The target was the IrrE N-terminal-like domain-containing protein from Bacillales.

Target sequence: MKIALIAQKIIQTHGTNDPLRIAEEKNIKVLFEDLGENIWGYYTCLYRTPSVHVNNRLNDFEARFSIAHELSHHILHQGINTPFLKKNTLFSIDKIEREANELALYILIGNNKPEYGETKECFLFRCGIPEEFHVFYY

Starting minibinder sequence: MLEELKEILEELDLHGDDPMVVSHALHLVGEIAKELPEELEEEKKEVVREYFDVYAAVGGDTDTPEYKKILRKFQRFGRKARRKIRKYIRENQ

Predicted complex (target, then binder):
């Protein structure tokens, strides 16, 4: 199934593209804590209680992207608990991390569609996506 | 309450060498028995931050002496946490 279609189903099911609200509806706890300088977050599930831990040093967009990224692991990659490294996400050959970044971006785009003649960059900026994250739009 | 704590302890016995599992388990214990995690919470914050700083510094390479050293430190903390949870269960049965 294409990642874009998975995102559309998620948005339709929950009626929102806000990853925090989606996590709440899925009974996924979102916890903000100091994870140091180089980790955005991590996902884990114990005693059937999934949890997303988000570095409290992140700005608002980075926090939303981190939640969406870890939520994507919950949806796509059950049983994978790999910390989300700041430096390793921009150019990863790891299919699992690429899929998580792609789904996270499509969730944040939500139901928005490019307009006639709109460039990729203009579209993503209109969706609130900073330039450094445009690389995840495949 | 106590039954839930026993189940969490069983999960820690099976998976307690994974720092992310230990961190999440302490959060669940905090939801159930709020007094217990407070004495551990400050130590948890420091150990978790130190673990992730080392993990990032070695680029996720778990075969380095630096990672193995911090992993052992985190595992010692996990054993301490398990002992305190077990003591709490005994004292409240």
């Amino acid at each position: 199934m294409k990642i874009a279609l998975i995102a559309q189903k998620i948005i339709q099911t929950h009626g929102t593209n806000d990853p925090l609200r989606i996590a709440e509806e899925k009974n996924i706890k979102v916890l903000f804590e100091d994870l140091g300088e180089n980790i955005w977050g991590y996902y884990t599930c114990l005693y059937r209680t999934p949890s997303v831990h988000v570095n409290n040093r992140l700005n608002d967009f980075e926090a939303r992207f981190s939640i969406a990224h870890e939520l994507s692991h919950h949806i796509l990659h059950q049983g994978i608990n790999t910390p989300f490294l700041k430096k390793n996400t921009l150019f990863s050959i790891d299919k699992i991390e690429r899929e998580a970044n792609e789904l996270a971006l499509y969730i944040l785009i939500g139901n928005n569609k490019p307009e006639y003649g709109e460039t990729k960059e203009c579209f993503l900026f209109r969706c609130g996506i900073p330039e450094e994250f445009h690389v995840f739009y495949y | 309450m106590l039954e839930e704590l026993k189940e969490i302890l069983e999960e820690l016995d099976l998976h307690g060498d994974d720092p992310m599992v230990v961190s999440h388990a302490l959060h669940l214990v905090g939801e159930i028995a709020k007094e217990l995690p407070e004495e551990l919470e400050e130590e948890k914050k420091e150990v978790v931050r130190e673990y992730f700083d080392v993990y990032a510094a070695v680029g996720g390479d778990t075969d380095t002496p630096e990672y193995k050293k911090i992993l052992r430190k985190f595992q010692r903390f996990g054993r301490k946490a398990r002992r305190k949870i077990r003591k709490y269960i005994r004292e409240n049965q």

All structures and binding effects described here were computed, and would need experiments to confirm them.

In trial 1, the H24R+Y55F variant's predicted binding underperformed that of the starting design, which remained the current lead. Binder His24, on helix 2, had rested against target Thr44, Leu46, Thr49 and Ser51 and hydrogen-bonded to the Thr49 backbone. Binder Tyr55, on helix 3, had touched target Pro83 and Leu85. The variant could not be placed reliably. Arginine may have been too long for its site, but the lost tyrosine hydroxyl could also have mattered.

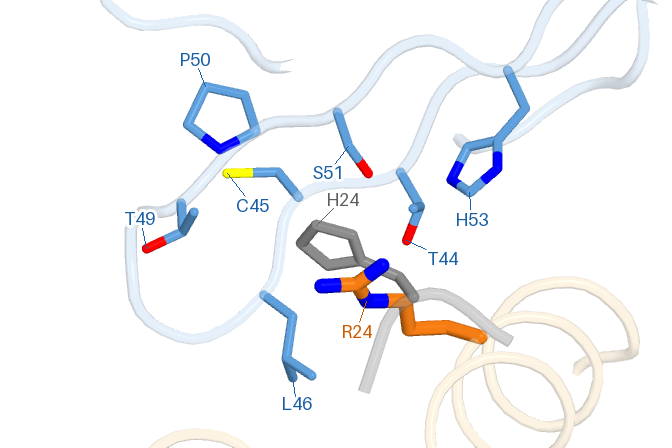
H24R is shown with the old side chain gray, the new one orange, and target residues, including Thr44, Leu46, Thr49 and Ser51, blue. Here and below, any dashes link polar atoms that lie close in one sampled model; the discussion ignores those that don't recur across predictions.

In trial 2, the E4I+H27E+R49K+F52W variant was expected to show weaker binding than the current lead. Binder Phe52, on helix 3, had nestled among target Leu35, Ile39, Tyr42 and Pro83, a largely hydrophobic patch that tryptophan might have crowded. Binder His27 had touched target Leu31, and binder Arg49 had formed a salt bridge with target Asp34, while binder Glu4 had no steady partner. With no dependable pose, the cause stayed uncertain.

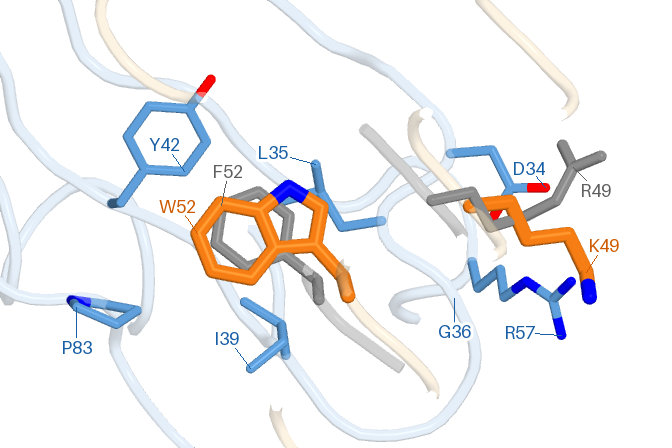
F52W and R49K are shown with target Asp34, Leu35, Ile39, Tyr42 and Pro83.

In trial 3, V21K made predicted binding stronger. Like valine, the binder's new lysine on helix 2 lay against target Leu46, but it also hydrogen-bonded to the backbone of target Cys45. Its long hydrocarbon stem apparently preserved packing while its amine reached further. Binder Ile8 and Leu28 gained contact with target Tyr47, and binder Asp18 bonded to target Asn81, although binder Lys44 lost its salt bridge to target Glu33. V21K was carried forward.

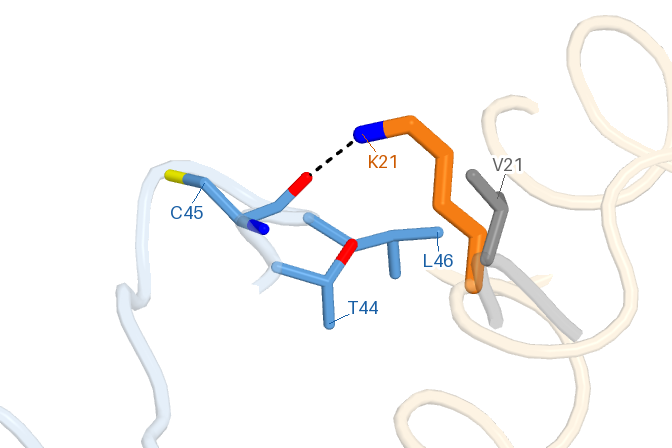
V21K is shown with target Thr44, Cys45 and Leu46.

In trial 4, L28V was predicted to disfavor complex formation and was dropped. Binder Leu28, on helix 2, had reached target Lys29, Tyr47 and Thr49, whereas valine made no steady contact, probably because it was too short. Binder His24 also lost its hydrogen bond to the target's Thr49 backbone.

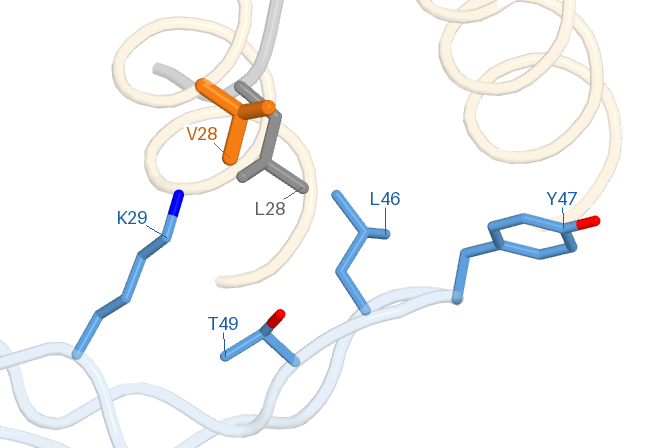
L28V is shown with target Lys29, Tyr47 and Thr49.

In trial 5, the S23N+H24T variant probably bound the target worse, according to the model, and was set aside. On helix 2, binder Ser23 had only grazed target Glu33 and Tyr42; asparagine leaned on Tyr42 and bonded to the target's Tyr43 backbone. Binder Thr24 replaced histidine's broad contacts with a hydrogen bond to target Thr44. The binder shifted, and its Glu7 and Ile8 lost hold of target Tyr47, which may have outweighed the new contacts.

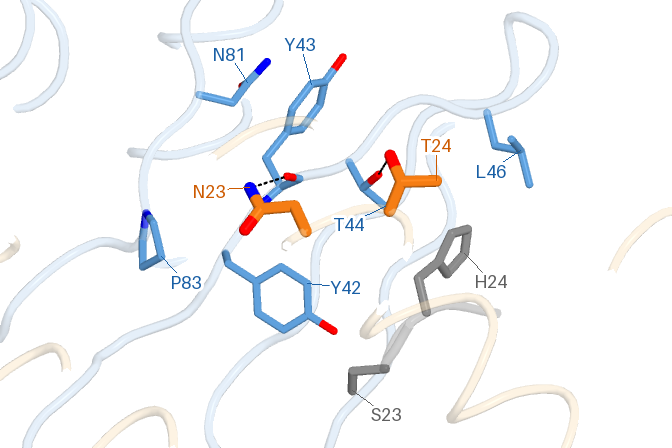
H24T and S23N are shown near target Tyr42, Tyr43 and Thr44, with the old binder laid onto the new pose.

In trial 6, by the model's reckoning, the M20R+D53T variant was a far weaker binder than the current lead. Binder Met20, on helix 2, had fitted against target Tyr42, Asn81 and Pro83, while binder Asp53, on helix 3, had only skimmed a target loop. No reliable pose emerged. A bulky, charged arginine in methionine's place was a plausible cause, though it was not tested alone.

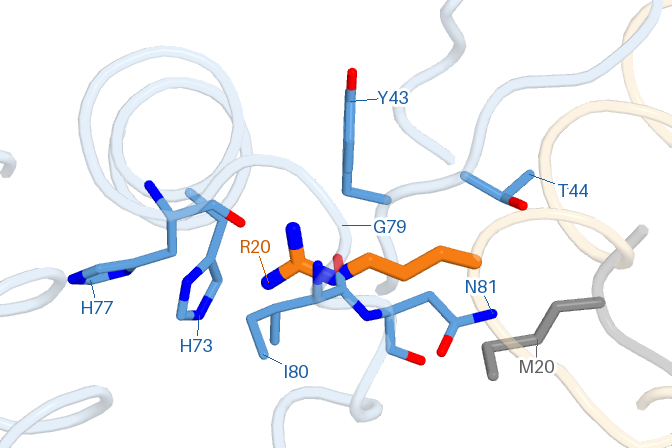
M20R is shown near target Tyr43, His73, His77 and Asn81, with the variant laid onto the earlier design's pose.

In trial 7, the H24T variant's predicted binding paralleled that of the current lead, which was retained. Binder His24 had packed against the target's strands and bonded to its Ser51 and Thr49 backbone. Threonine instead hydrogen-bonded to target Thr44 and His53. Binder His27 gained contact with target His53, while binder Leu28 left target Tyr47. The gains seemed roughly to offset the losses.

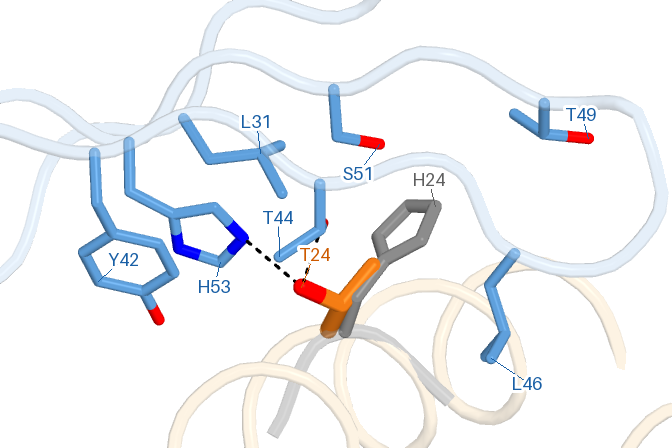
H24T is shown with target Thr44, Thr49, Ser51 and His53.

In trial 8, the E11L+K21V+H24Q+I89L variant was expected to show far weaker binding than the current lead. Binder Glu11, Lys21 and His24 had hydrogen-bonded to the target backbone at Tyr47, Cys45 and Thr49, respectively, and all had touched target Leu46. Binder Ile89, on helix 4, had no steady contact. The variant had no trustworthy pose, perhaps because it reversed V21K while disturbing the neighboring bonds.

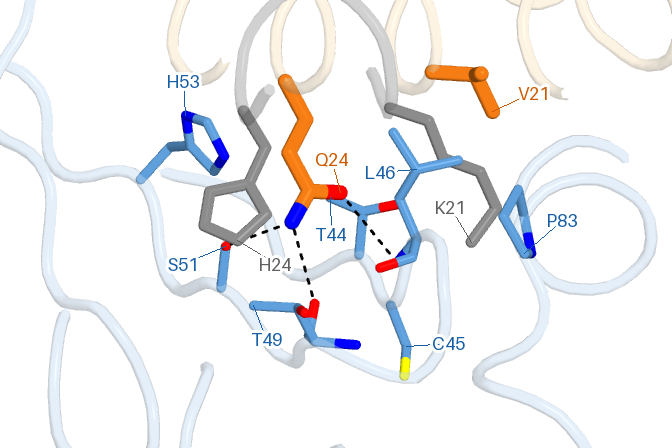
H24Q and K21V are shown with target Cys45, Leu46, Thr49 and Ser51.

In trial 9, E11L+A25Q made predicted binding far weaker and was discarded. Binder Glu11, on helix 1, and Ala25, on helix 2, had both lain against target Leu46. A leucine side chain could not reproduce glutamate's hydrogen bonding, and glutamine may have overfilled alanine's space. Without a dependable pose, neither explanation could be preferred.

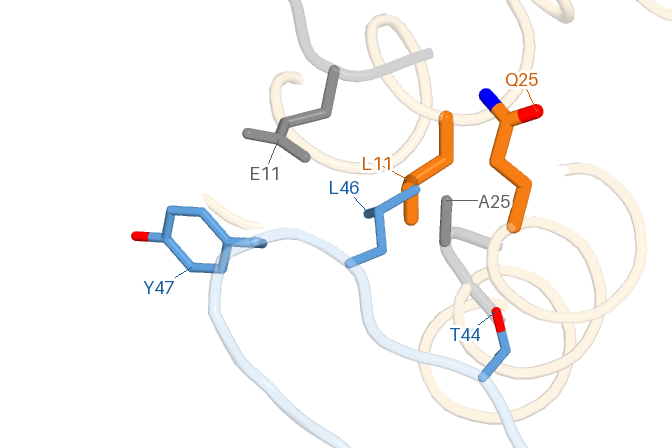
E11L and A25Q are shown near target Leu46 and Tyr47, with the variant laid onto the earlier design's pose.

In trial 10, E41K was predicted to leave complex formation essentially unaffected, so the current lead stood. Neither side chain at this position on binder helix 3 steadily touched the target, which probably explained why a charge reversal mattered so little.

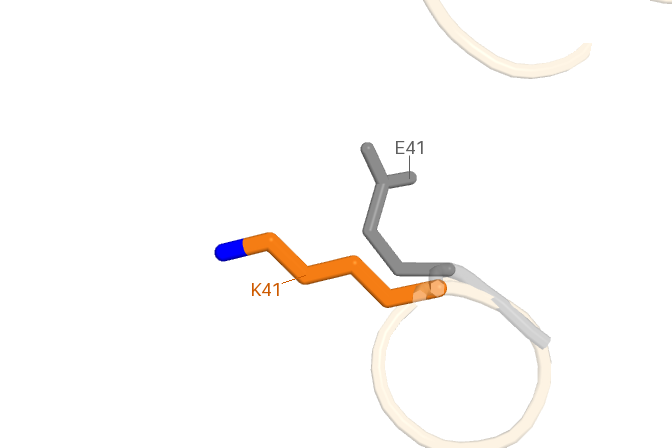
E41K is shown with no target residue close enough to be drawn.

In trial 11, the D18N+S23N variant probably bound the target far better, according to the model. Where binder Ser23 had scarcely reached target Glu33 and Tyr42, the longer asparagine hydrogen-bonded to both, its amide offering donor and acceptor groups. In the binder's loop, Asn18 only brushed target Asn81, to which aspartate had bonded. The contacts pointed toward position 23, but neither mutation was tested alone. Both entered the current lead.

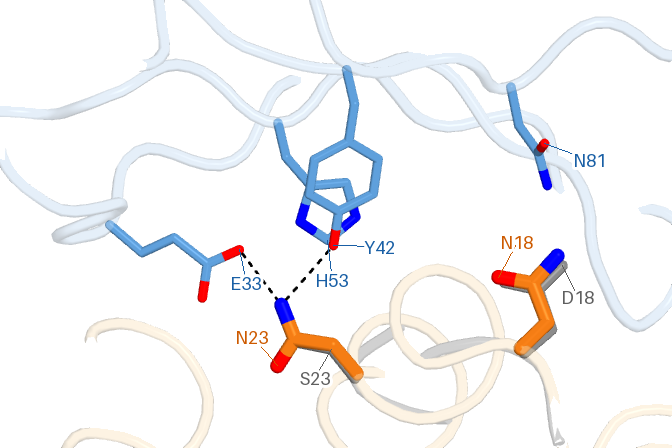
S23N and D18N are shown with target Glu33, Tyr42 and Asn81.

In trial 12, by the model's reckoning, the E11F+N23L+A25R+E31L variant was a far weaker binder than the current lead. Leucine could supply neither binder Asn23's hydrogen bonds nor binder Glu31's salt bridge with target Lys29. Phenylalanine and arginine also added bulk where binder Glu11 and Ala25 had met target Leu46. Any of these changes might have explained the lack of a reliable pose.

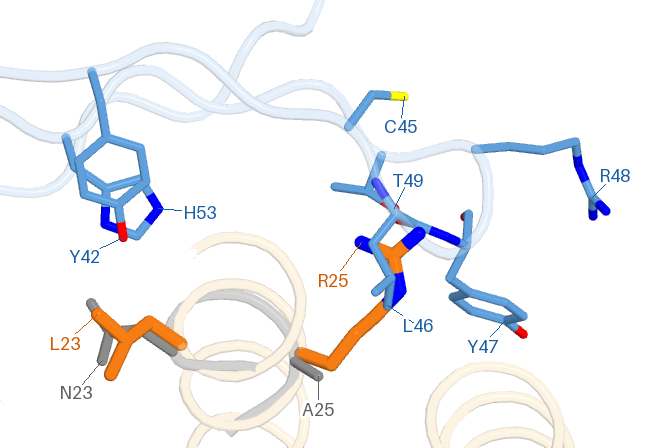
N23L and A25R are shown near target Tyr42, Leu46 and Tyr47, with the variant laid onto the earlier design's pose.

In trial 13, the L28A variant's predicted binding underperformed that of the current lead. Alanine lost binder Leu28's contacts with target Lys29, Tyr47 and Thr49, and binder Glu7 lost its hydrogen bond to that tyrosine. As with valine, a shorter side chain seemed unable to span the gap.

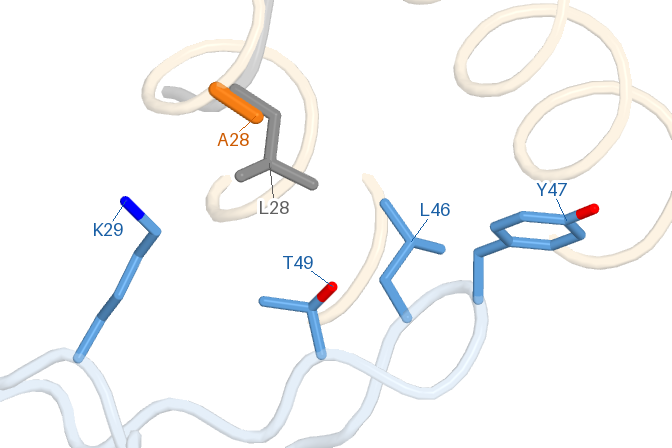
L28A is shown with target Lys29, Tyr47 and Thr49.

In trial 14, the A56T variant was expected to show weaker binding than the current lead. Binder Ala56, on helix 3, had touched target Asn38. Threonine kept that contact, added a hydrogen bond to it and reached target Leu85, while binder Asn18 bonded to target Asn81. These added contacts did not explain the decline.

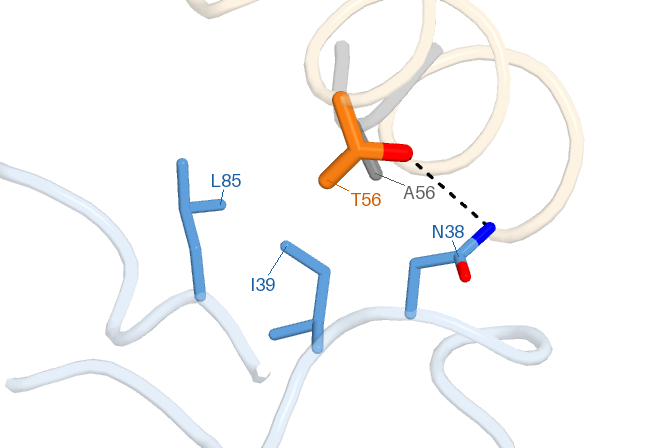
A56T is shown with target Asn38, Ile39 and Leu85.

In trial 15, N23D made predicted binding far weaker and was rejected. Binder Asn23 had bonded to target Glu33 and Tyr42, whereas the variant could not be placed with confidence. Aspartate has nearly the same shape but lacks the amide's hydrogen-bond donor, and its negative charge probably repelled target Glu33.

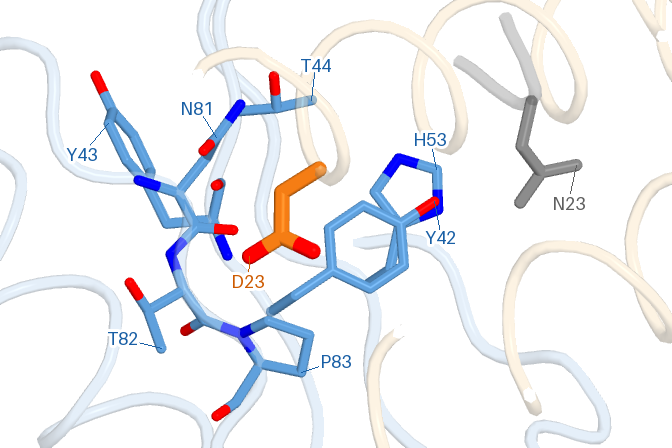
N23D is shown near target Tyr42, Thr44 and His53, with the variant laid onto the earlier design's pose.

In trial 16, L14E+M20Q+H24T+E31D was predicted to favor complex formation, and the variant became the current lead. Binder Gln20 kept methionine's packing against target Tyr42 and Pro83, bonded to the target's Asn81 backbone, and used its own backbone to bond to Tyr42. Binder Thr24 again bonded to target Thr44 and His53, and binder Asp31 preserved the salt bridge to target Lys29. Binder position 14 still made no steady contact. Target Tyr47 gained binder Glu4 as a neighbor but lost binder Glu11 and Leu28.

Glutamine's combination of reach and polarity may have helped, but no single mutation could be credited. Binder Asn23 and Thr24, unfavorable together in trial 5, now coexisted in an improved design, suggesting that their effect depended on the surrounding sequence.

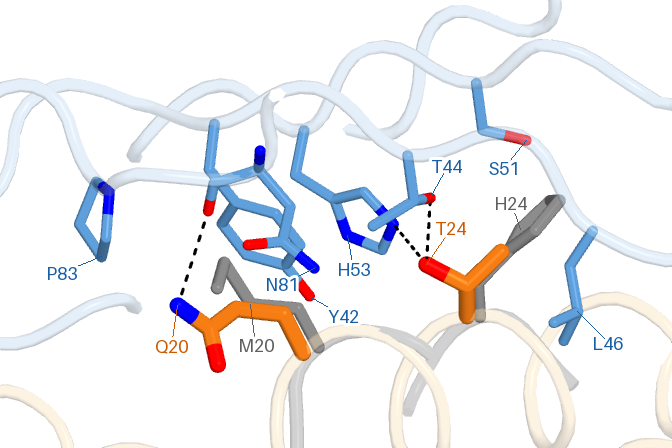
H24T and M20Q are shown with target Tyr42, Thr44, His53, Asn81 and Pro83.

In trial 17, the R49Q+A56T variant probably bound the target far worse, according to the model, and was not kept. On helix 3, binder Gln49 removed a positive charge near target Arg57 but made only glancing contacts. Binder Thr56 touched target Asn38 while losing alanine's contact with target Ile39. Despite new packing against target Tyr47 and Phe84, binder Gln20 lost its bond to target Asn81, and binder His27 and Lys44 parted from target Glu33. Those losses may have contributed. Since A56T alone had harmed an earlier lead, the share due to R49Q was unclear.

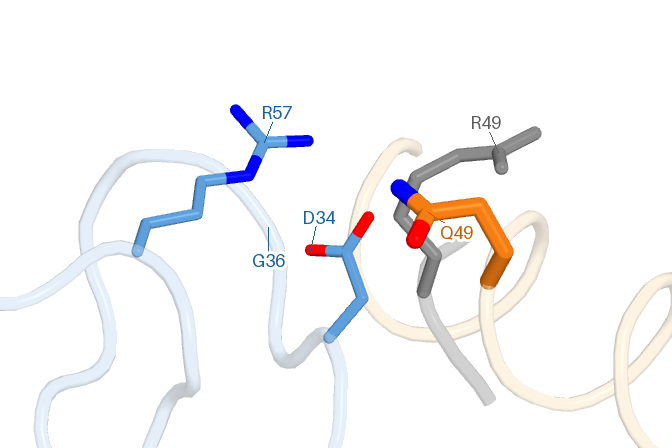
R49Q is shown with target Asp34, Gly36 and Arg57.

The best design overall came from trial 16 and carried L14E+D18N+M20Q+V21K+S23N+H24T+E31D. Its interface was modelled with confidence, and its predicted binding was far better than that of the starting design.

Final sequence: MLEELKEILEELDEHGDNPQKVNTALHLVGDIAKELPEELEEEKKEVVREYFDVYAAVGGDTDTPEYKKILRKFQRFGRKARRKIRKYIRENQ

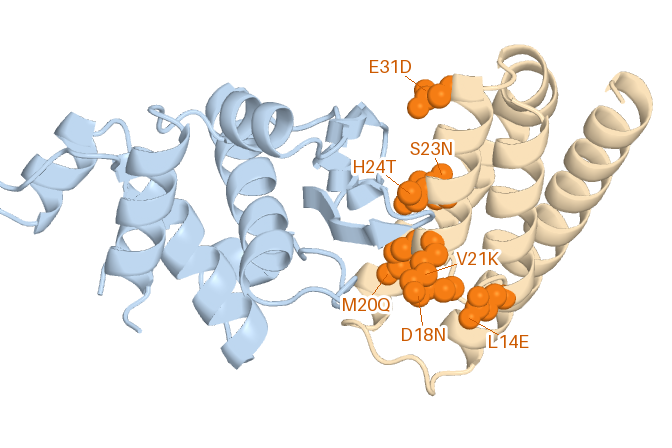
The whole final complex is shown with the target pale blue, the binder pale orange, and side chains that differ from the start as orange spheres.

The predictions favored an interface centered on binder helix 2, with neutral polar side chains matched to nearby partners: Gln20 for target Tyr42 and Asn81, Asn23 for target Glu33 and Tyr42, and Thr24 for target Thr44 and His53, although histidine had served about equally there. On the same helix, they favored a long Lys21 against target Leu46 and a full-length Leu28 against target Lys29 and Thr49. The best design also kept His27 beside target Leu31 and Glu33, and an acidic residue at position 31 opposite target Lys29.

On either side, binder Glu4, Glu7, Ile8 and Glu11 held target Leu46 and Tyr47, the binder's aromatic Phe52 and Tyr55 covered the hydrophobic surface around target Pro83, and binder Lys44 paired with target Glu33. None of these positions was tested alone.

The predictions argued most directly against a negative charge at binder position 23, a shortened side chain at 28 and threonine in place of alanine at 56. Less certainly, because the mutations came in groups, they disfavored arginine at binder position 20 or 24, hydrophobic replacements at 11, large side chains at 25 and tryptophan at 52.